# A nanobody against a DUF427 domain-containing protein

The target was a DUF427 domain-containing protein from a Rhodospirillaceae bacterium: MSNKSPGFERKPDYPLSISKADGRVQVMYRGEKLAESTRALRMTESTYDPVFYIPKGDVRLELLEATDHSTHCPFKGDASYWSIASGGATAVNAVWAYETPYDEVAEITGALAFYASKVDAIEFDAN

The starting binder was a nanobody of 119 residues: QVQLVESGGGLVQAGGSLRLSCGASGTTDIPRRMGWYRQASGKQRELVASIYKDGGTNYADSVKGRFTISRDNAKNTVYLQMNSLKPEDTAVYYCKAALKRGNYRQIYWGQGTQVTVSS

Backbone model:
């Protein structure tokens, strides 16, 4: 029933917020649009740059290959990873999602995020 | 604050030419991509031409061979040379640029410049 974050239990004031991006997010890779969404969430966390979380239905999933890589965040939970295999190239573990995130960040369940350094561009056109 | 300003629109007879310009101000970033879009009355905004920082271009089929996009990175300016104009080219033309904002690029749009092609 409950999946509470041990991180937020210890640091209830940890800076992390999630909001609707309110615009169109596009992710470009090797001349192709990997993702395009008007339903993305924007996460701001600590001192990090913002991250867009994009619903899977707005991502070209056929270009992604799941990997066995995993990481853990005490605030968000366990992340699963995908590589991008398109245009004759592979971007290893370039995409992540929290499939079972902690309750405090449940909004991002299953939504995909992209490493900016491993794609050509992440573009945001605000409403 | 970043601002895109279009110029060069106007009224022209079919078969004529116009040259549009769009300057980006309020930034030292050189846009990765700049482009021209147009919107005719009652229609959706559509891509006309785009150009990358390295010079790669893309054109809508309806303008290939008639329109040429170019850019001057030193001036943060993009141009659209429009030749052999037709009444169906009548639209408001908008400049678009993608400028770096942290680890992503923010899209900016100009206010638009009217192009009217009389038959």
């Amino acid at each position: 029933m409950s999946n509470k974050s041990p991180g937020f239990e210890r640091k209830p004031d940890y800076p992390l917020s999630i909001s609707k991006a309110d615009g169109r997010v596009q992710v470009m890779y090797r001349g192709e649009k990997l993702a395009e969404s008007t339903r993305a969430l924007r996460m701001t966390e600590s001192t990090y740059d913002p991250v867009f979380y994009i619903p899977k239905g707005d991502v070209r999933l056929e270009l992604l290959e799941a990997t066995d890589h995993s990481t853990h965040c005490p605030f968000k939970g366990d992340a699963s990873y995908w590589s991008i295999a398109s245009g004759g190239a592979t971007a290893v573990n370039a995409v992540w999602a929290y499939e079972t995130p902690y309750d405090e960040v449940a909004e991002i369940t299953g939504a995909l995020a992209f490493y900016a350094s491993k794609v050509d561009a992440i573009e945001f056109d605000a409403n | 604050q970043v601002q895109l300003v279009e110029s060069g629109g106007g009224l022209v007879q079919a078969g004529g030419s116009l040259r549009l310009s769009c300057g980006a101000s309020g930034t030292t970033d050189i846009p990765r991509r700049m482009g021209w879009y147009r919107q005719a009355s009652g229609k959706q905004r559509e891509l006309v031409a785009s150009i990358y920082k390295d010079g790669g271009t893309n054109y809508a089929d309806s303008v290939k061979g008639r329109f040429t996009i170019s850019r001057d990175n030193a001036k943060n300016t993009v141009y659209l040379q429009m030749n052999s104009l037709k009444p169906e080219d009548t639209a408001v033309y908008y400049c678009k640029a993608a400028l770096k904002r942290g680890n992503y690029r923010q899209i900016y749009w100009g206010q638009g410049t009217q192009v009217t092609v009389s038959s």

The site centred on the target strand from D120 to A126, with D49, P50 and F52 nearby. The binder's CDR3 paired with that strand, backbone to backbone, through R105 and I107, while its Y104 lay against target F52, I122 and F124. From CDR1, R32 and R33 formed salt bridges with target E123.

All structures and binding outcomes here were computed, and none was measured. Numbering runs sequentially along each chain and follows no antibody scheme. Each round made swaps in the working design, the best binder up to that point.

## CDR3 and the charges around the target strand

We begin with N103D and Q106E. Binder N103 had rested against target D49, and Q106 had hydrogen-bonded to the backbone of target F124. The predicted effect was a much looser hold, and the starting design stayed. No reliable bound arrangement emerged, perhaps because added negative charge suited this acidic site poorly.

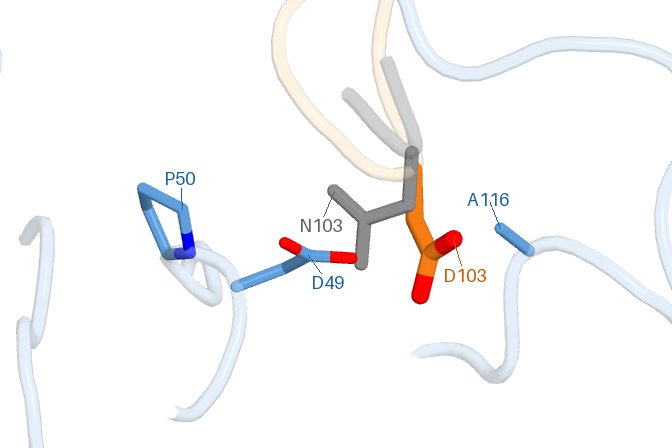
N103D beside target D49, P50 and A116, with the old side chain gray, the new one orange and target residues blue. Dashes in these pictures mark polar contacts in a single prediction; some don't hold up in repeat predictions, and the text doesn't count them.

The next round tried R105K and I107A. Both old residues had made backbone bonds to the target strand, and I107 had covered target E123, F124 and D125. After these swaps, predicted affinity was far lower. The binder could not be placed with confidence. Backbone pairing probably needed support from the side chains, which alanine could hardly supply, though lysine may have contributed to the loss.

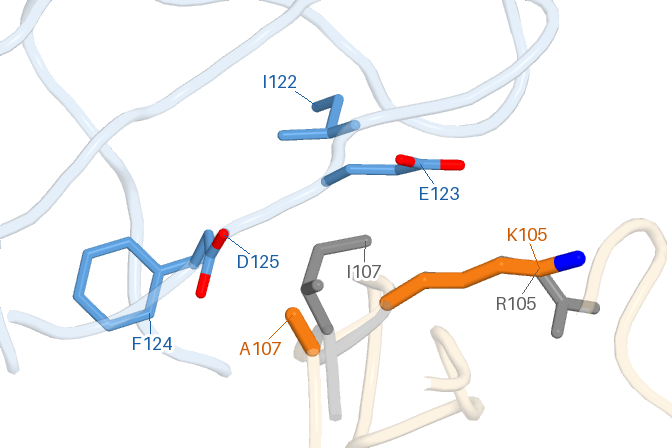
R105K and I107A along target I122, E123, F124 and D125.

Then came T28S, R33I and K53D. Of the old residues, only R33 had a steady partner, target E123. All told, this variant was predicted to bind more strongly, and it became the working design. I33 only grazed E123, but binder Y104 gained a hydrogen bond to target R42, and R105 settled against target A121. The lost salt bridge was apparently dispensable, although no single swap could be credited.

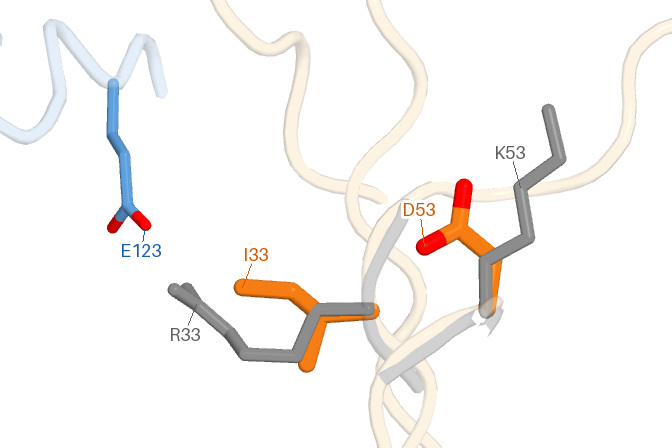
R33I and K53D with target E123, the old binder laid onto the new pose.

G102V, N103F and R105N followed. G102 had brushed target D49, while N103 had touched D49 and bonded to the backbone of target P50. R105 had combined strand pairing with packing and a salt bridge to target E123. The modelled hold was much looser, and the swaps were dropped. With no dependable complex to inspect, we can only suspect crowding in the loop or the loss of polar contacts.

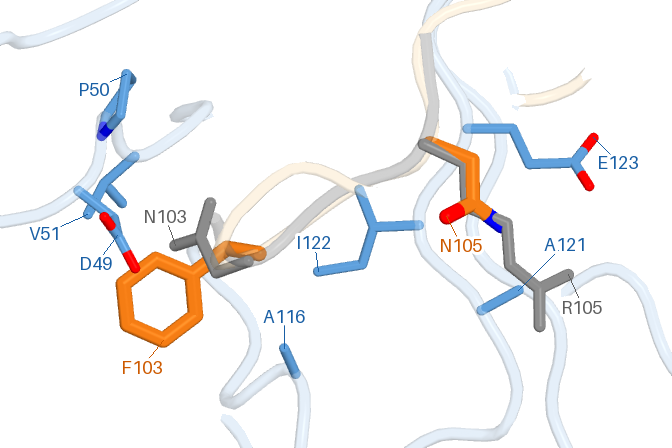
R105N and N103F near target D49, P50, A121 and E123, the variant laid onto the earlier design's pose.

Another round paired K96Y with Q106F. K96 had no steady target contact, whereas Q106 had leaned on target F124 and bonded to its backbone. Afterwards, computed affinity was far lower, so the working design stood. F106 reached target P50, F52 and F124, but the binder shifted. Its N103 left target D49 and P50 for A116 and V119, and its Y104 lost target R42. The new aromatic packing seemed to cost the loop its earlier seating.

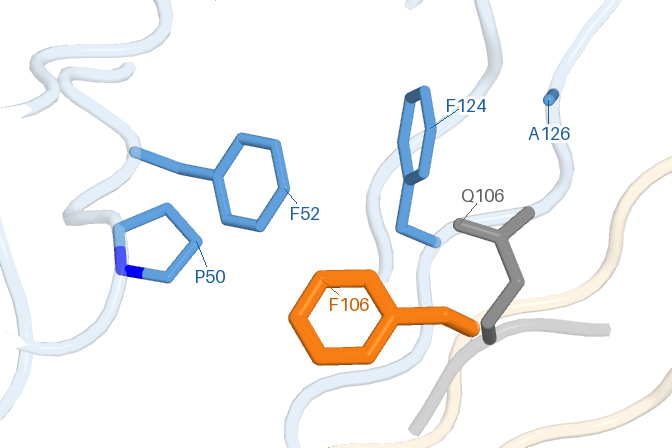
Q106F among target P50, F52, F124 and A126.

Next were R105Y and I107V, at the strand-pairing positions that had lain over target A121 and E123 to D125. Overall, the variant was predicted to bind more strongly, and both swaps were carried forward. Packing and backbone bonds survived at both positions, though binder Y104 and Q106 lost some packing. With the arginine gone, binder K96 took up a salt bridge to target E123, binder A98 met E123, and R32 bonded to the backbone of target D120. The pair may have let these neighbours sit closer.

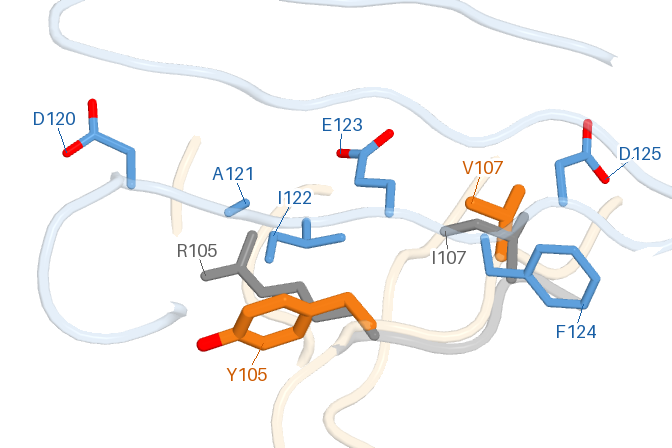
R105Y and I107V along the target strand from D120 to D125.

## The CDR3 tip and the CDR1 flank

N103W and V107R replaced the asparagine at target D49 and P50 and the valine over target E123 to D125. The expected hold was much looser, and neither swap was kept. No convincing placement emerged. Tryptophan may have been too bulky, and arginine, despite the nearby acids, may have packed less neatly than valine.

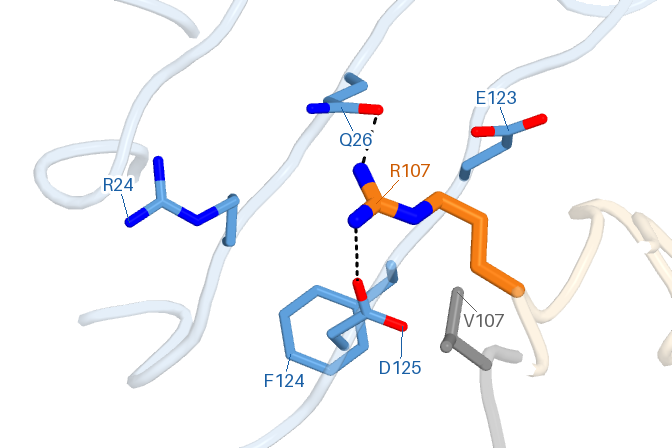
V107R with target R24, Q26, E123, F124 and D125.

K96Q and N103R changed the lysine paired with target E123 and the asparagine bonded to target P50. After these swaps, predicted affinity was far lower, and they were set aside. The binding geometry was uncertain. Glutamine could not preserve the salt bridge, and a positive charge near target D49 apparently did not compensate.

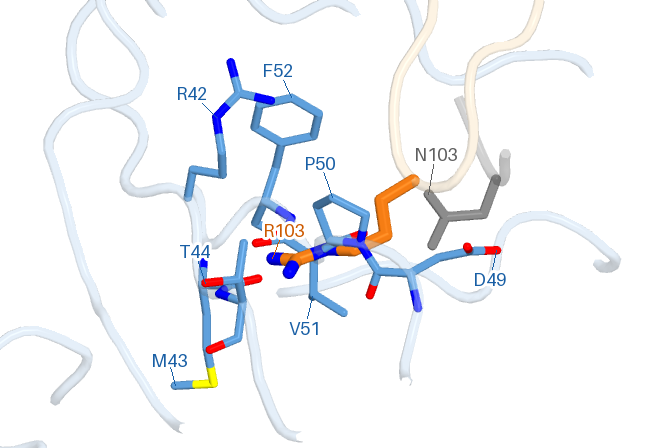
N103R near target R42, D49, P50 and F52, the variant laid onto the earlier design's pose.

In CDR1, a round tried R32H and I33H. R32 had bonded to the backbone of target D120, while I33 had skimmed target A121 and E123. All told, this variant was modelled to bind much more weakly and was discarded. H33 gained a hydrogen bond to E123, but H32 had no lasting contact, and binder A98 came away from E123. Histidine probably lacked the reach of arginine at position 32.

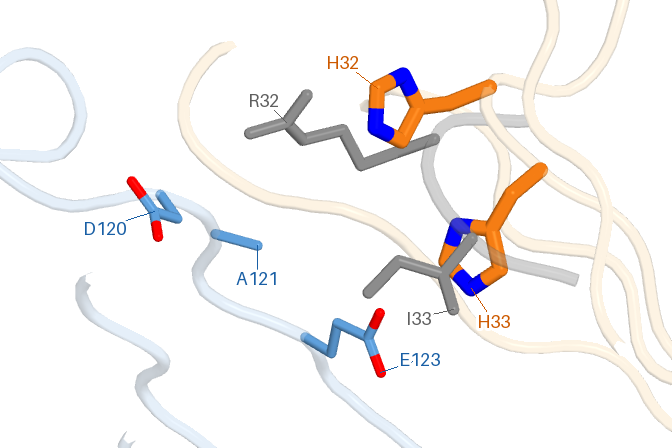
I33H and R32H with target D120, A121 and E123.

R32H was then paired with N103T, altering the residues that had bonded to the target backbone at D120 and P50. The predicted effect was a much looser hold, leaving the working design unchanged. There was no trustworthy bound model. Both replacements were shorter, so both bonds may have fallen out of reach.

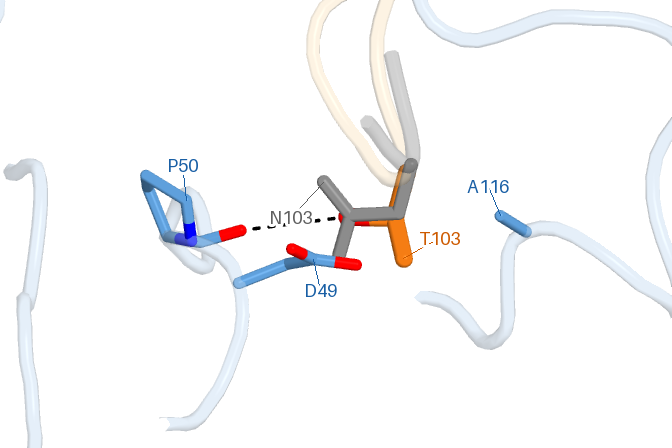
N103T beside target D49, P50 and A116.

N103K and Y105M came next. N103 had engaged target D49 and P50, and Y105 had covered target A121 and E123. With these swaps, computed affinity was far lower, and they went no further. The binder found no well-defined position. Flexible chains may have been poor substitutes for a compact amide and a flat ring.

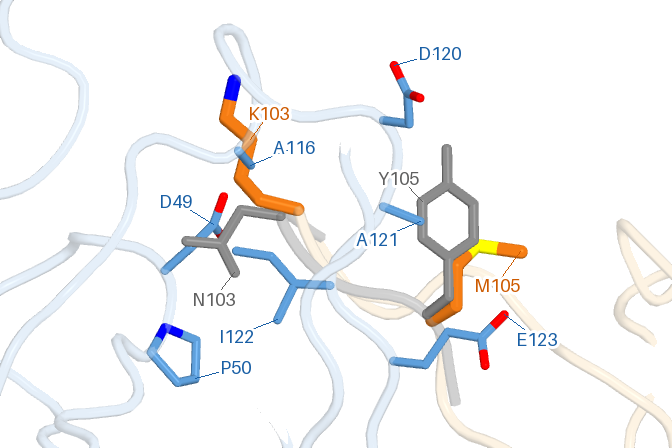
Y105M and N103K near target D49, P50, A121 and E123.

Another round combined I33Y, Y105I and V107H. I33 had only brushed the target strand, while Y105 and V107 had paired with it and covered its side chains. Taken together, the swaps were predicted to weaken binding greatly and were dropped. The complex was too uncertain to read, though the changed shapes plausibly disturbed the fit along the strand.

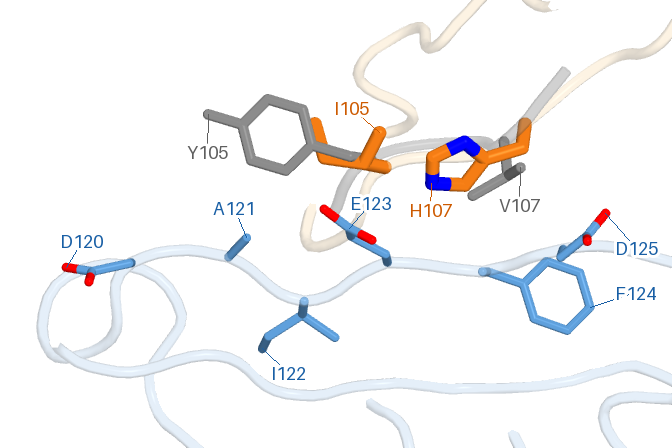
Y105I and V107H along target D120 to D125.

## Around target E123, D120 and F52

Then came G56I and A98S. G56, in CDR2, had no steady contact, and A98 had rested on target E123. The predicted hold was much tighter, and this became the working design. S98 kept the packing and added a hydrogen bond to E123, while R32 gained a salt bridge to target D120. A small hydroxyl beside a carboxylate offered a likely explanation, although I56, still without a steady contact, could have helped indirectly.

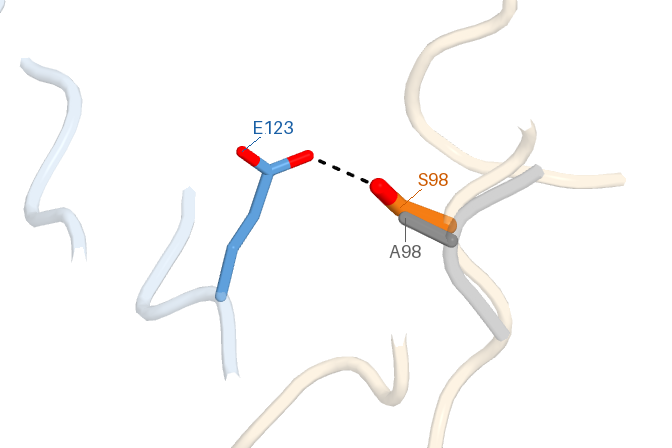
A98S beside target E123.

R32H, Y104E and Y105W followed. R32 had held target D120, Y104 had nestled against target F52, I122 and F124, and Y105 had lain along the strand. After these swaps, expected affinity was far lower, and none was retained. No reliable complex appeared. A charge against that hydrophobic patch was probably costly, but its share could not be separated from the other swaps.

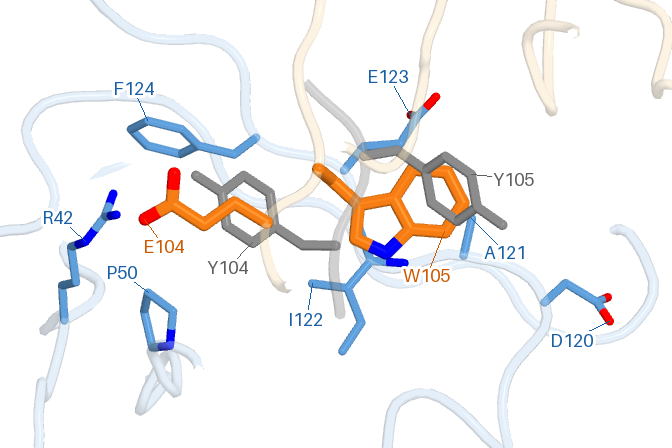
Y105W and Y104E near target R42, I122, E123 and F124, the variant laid onto the earlier design's pose.

R32K and Y104L also changed the binder's contacts with target D120 and the hydrophobic patch. On balance, the variant was predicted to bind more weakly, and the working design stayed. K32 scarcely reached D120, and L104 kept target F52 and I122 but missed F124. Binder N103 lost its bond to target P50. New contacts, from binder I33 to target M28 and binder Y52 to target G31 and D120, apparently fell short. Keeping charge and hydrophobicity seemed insufficient without the original shapes.

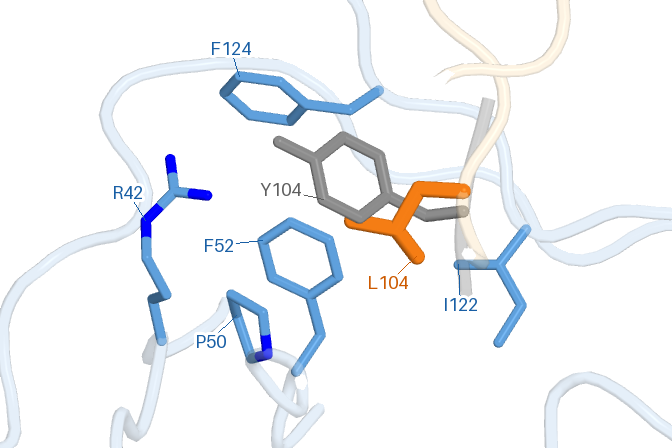
Y104L among target R42, P50, F52, I122 and F124.

## Beside target D49

A round tried I33W and G102Y. Both old residues had made only glancing contact, I33 with target A121 and E123, and G102 with target D49. The modelled hold was much looser, and the swaps were discarded. Y102 lay against target D49 and P50, and its loop neighbours gained packing, but W33 had no steady partner. Binder R32 lost target D120, and K96 lost target E123. The added bulk may have traded valuable salt bridges for less useful packing.

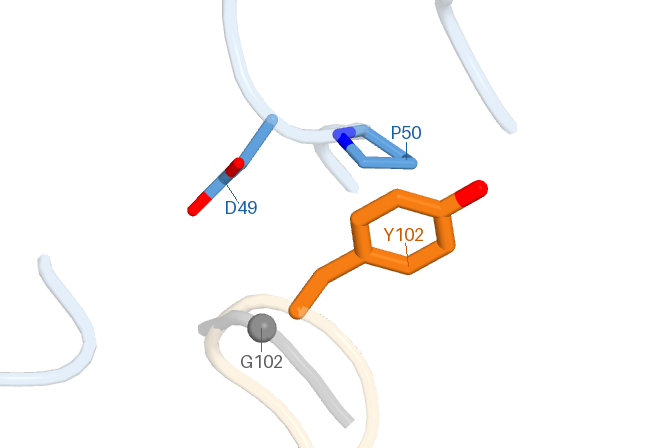
G102Y beside target D49 and P50.

S98A and G102P replaced the serine bonded to target E123 and the glycine grazing target D49. After these swaps, predicted affinity was lower, and neither was kept. P102 rested on D49 and binder I33 on E123, but A98 had no steady contact, and binder Y105 stopped packing against E123. This supported a role for the serine hydroxyl, although proline may also have strained the loop.

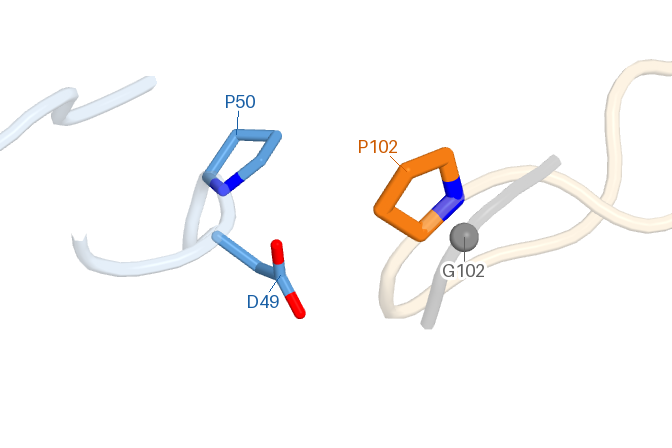
G102P beside target D49 and P50.

## The whole interface

The best design carried T28S, R33I, K53D, G56I, A98S, R105Y and I107V. Its interface was modelled with confidence, and it was predicted to bind far more strongly than the start.

Its sequence was: QVQLVESGGGLVQAGGSLRLSCGASGTSDIPRIMGWYRQASGKQRELVASIYDDGITNYADSVKGRFTISRDNAKNTVYLQMNSLKPEDTAVYYCKASLKRGNYYQVYWGQGTQVTVSS

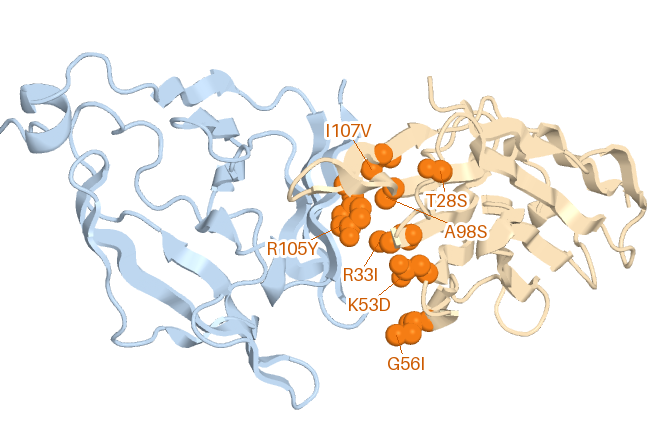
The final complex, with the target pale blue, the binder pale orange and side chains that differ from the start as orange spheres.

So what did this target want? The predictions favored a CDR3 paired with the target backbone at I122 and F124, with tyrosine at binder position 105, glutamine at 106 and a branched hydrophobic residue, valine or isoleucine, at 107. They favored the ring of binder Y104 against target F52, I122 and F124, and asparagine at 103 reaching the backbone of target P50. Every replacement of that asparagine fared badly, though always alongside other swaps.

Around this core, the favored design gave the strand's acids polar partners: binder R32 for target D120, binder K96 and the small hydroxyl of S98 for target E123, and binder W109, never varied, for target D125.

Since swaps always came in groups, the cautions remained inferences. The predictions argued against acids in the binder's 103 to 106 stretch, shorter residues at 32, aromatic rings at 33, and replacing the glycine at 102. They also disfavored extra packing that came at the expense of the existing salt bridges and hydrogen bonds.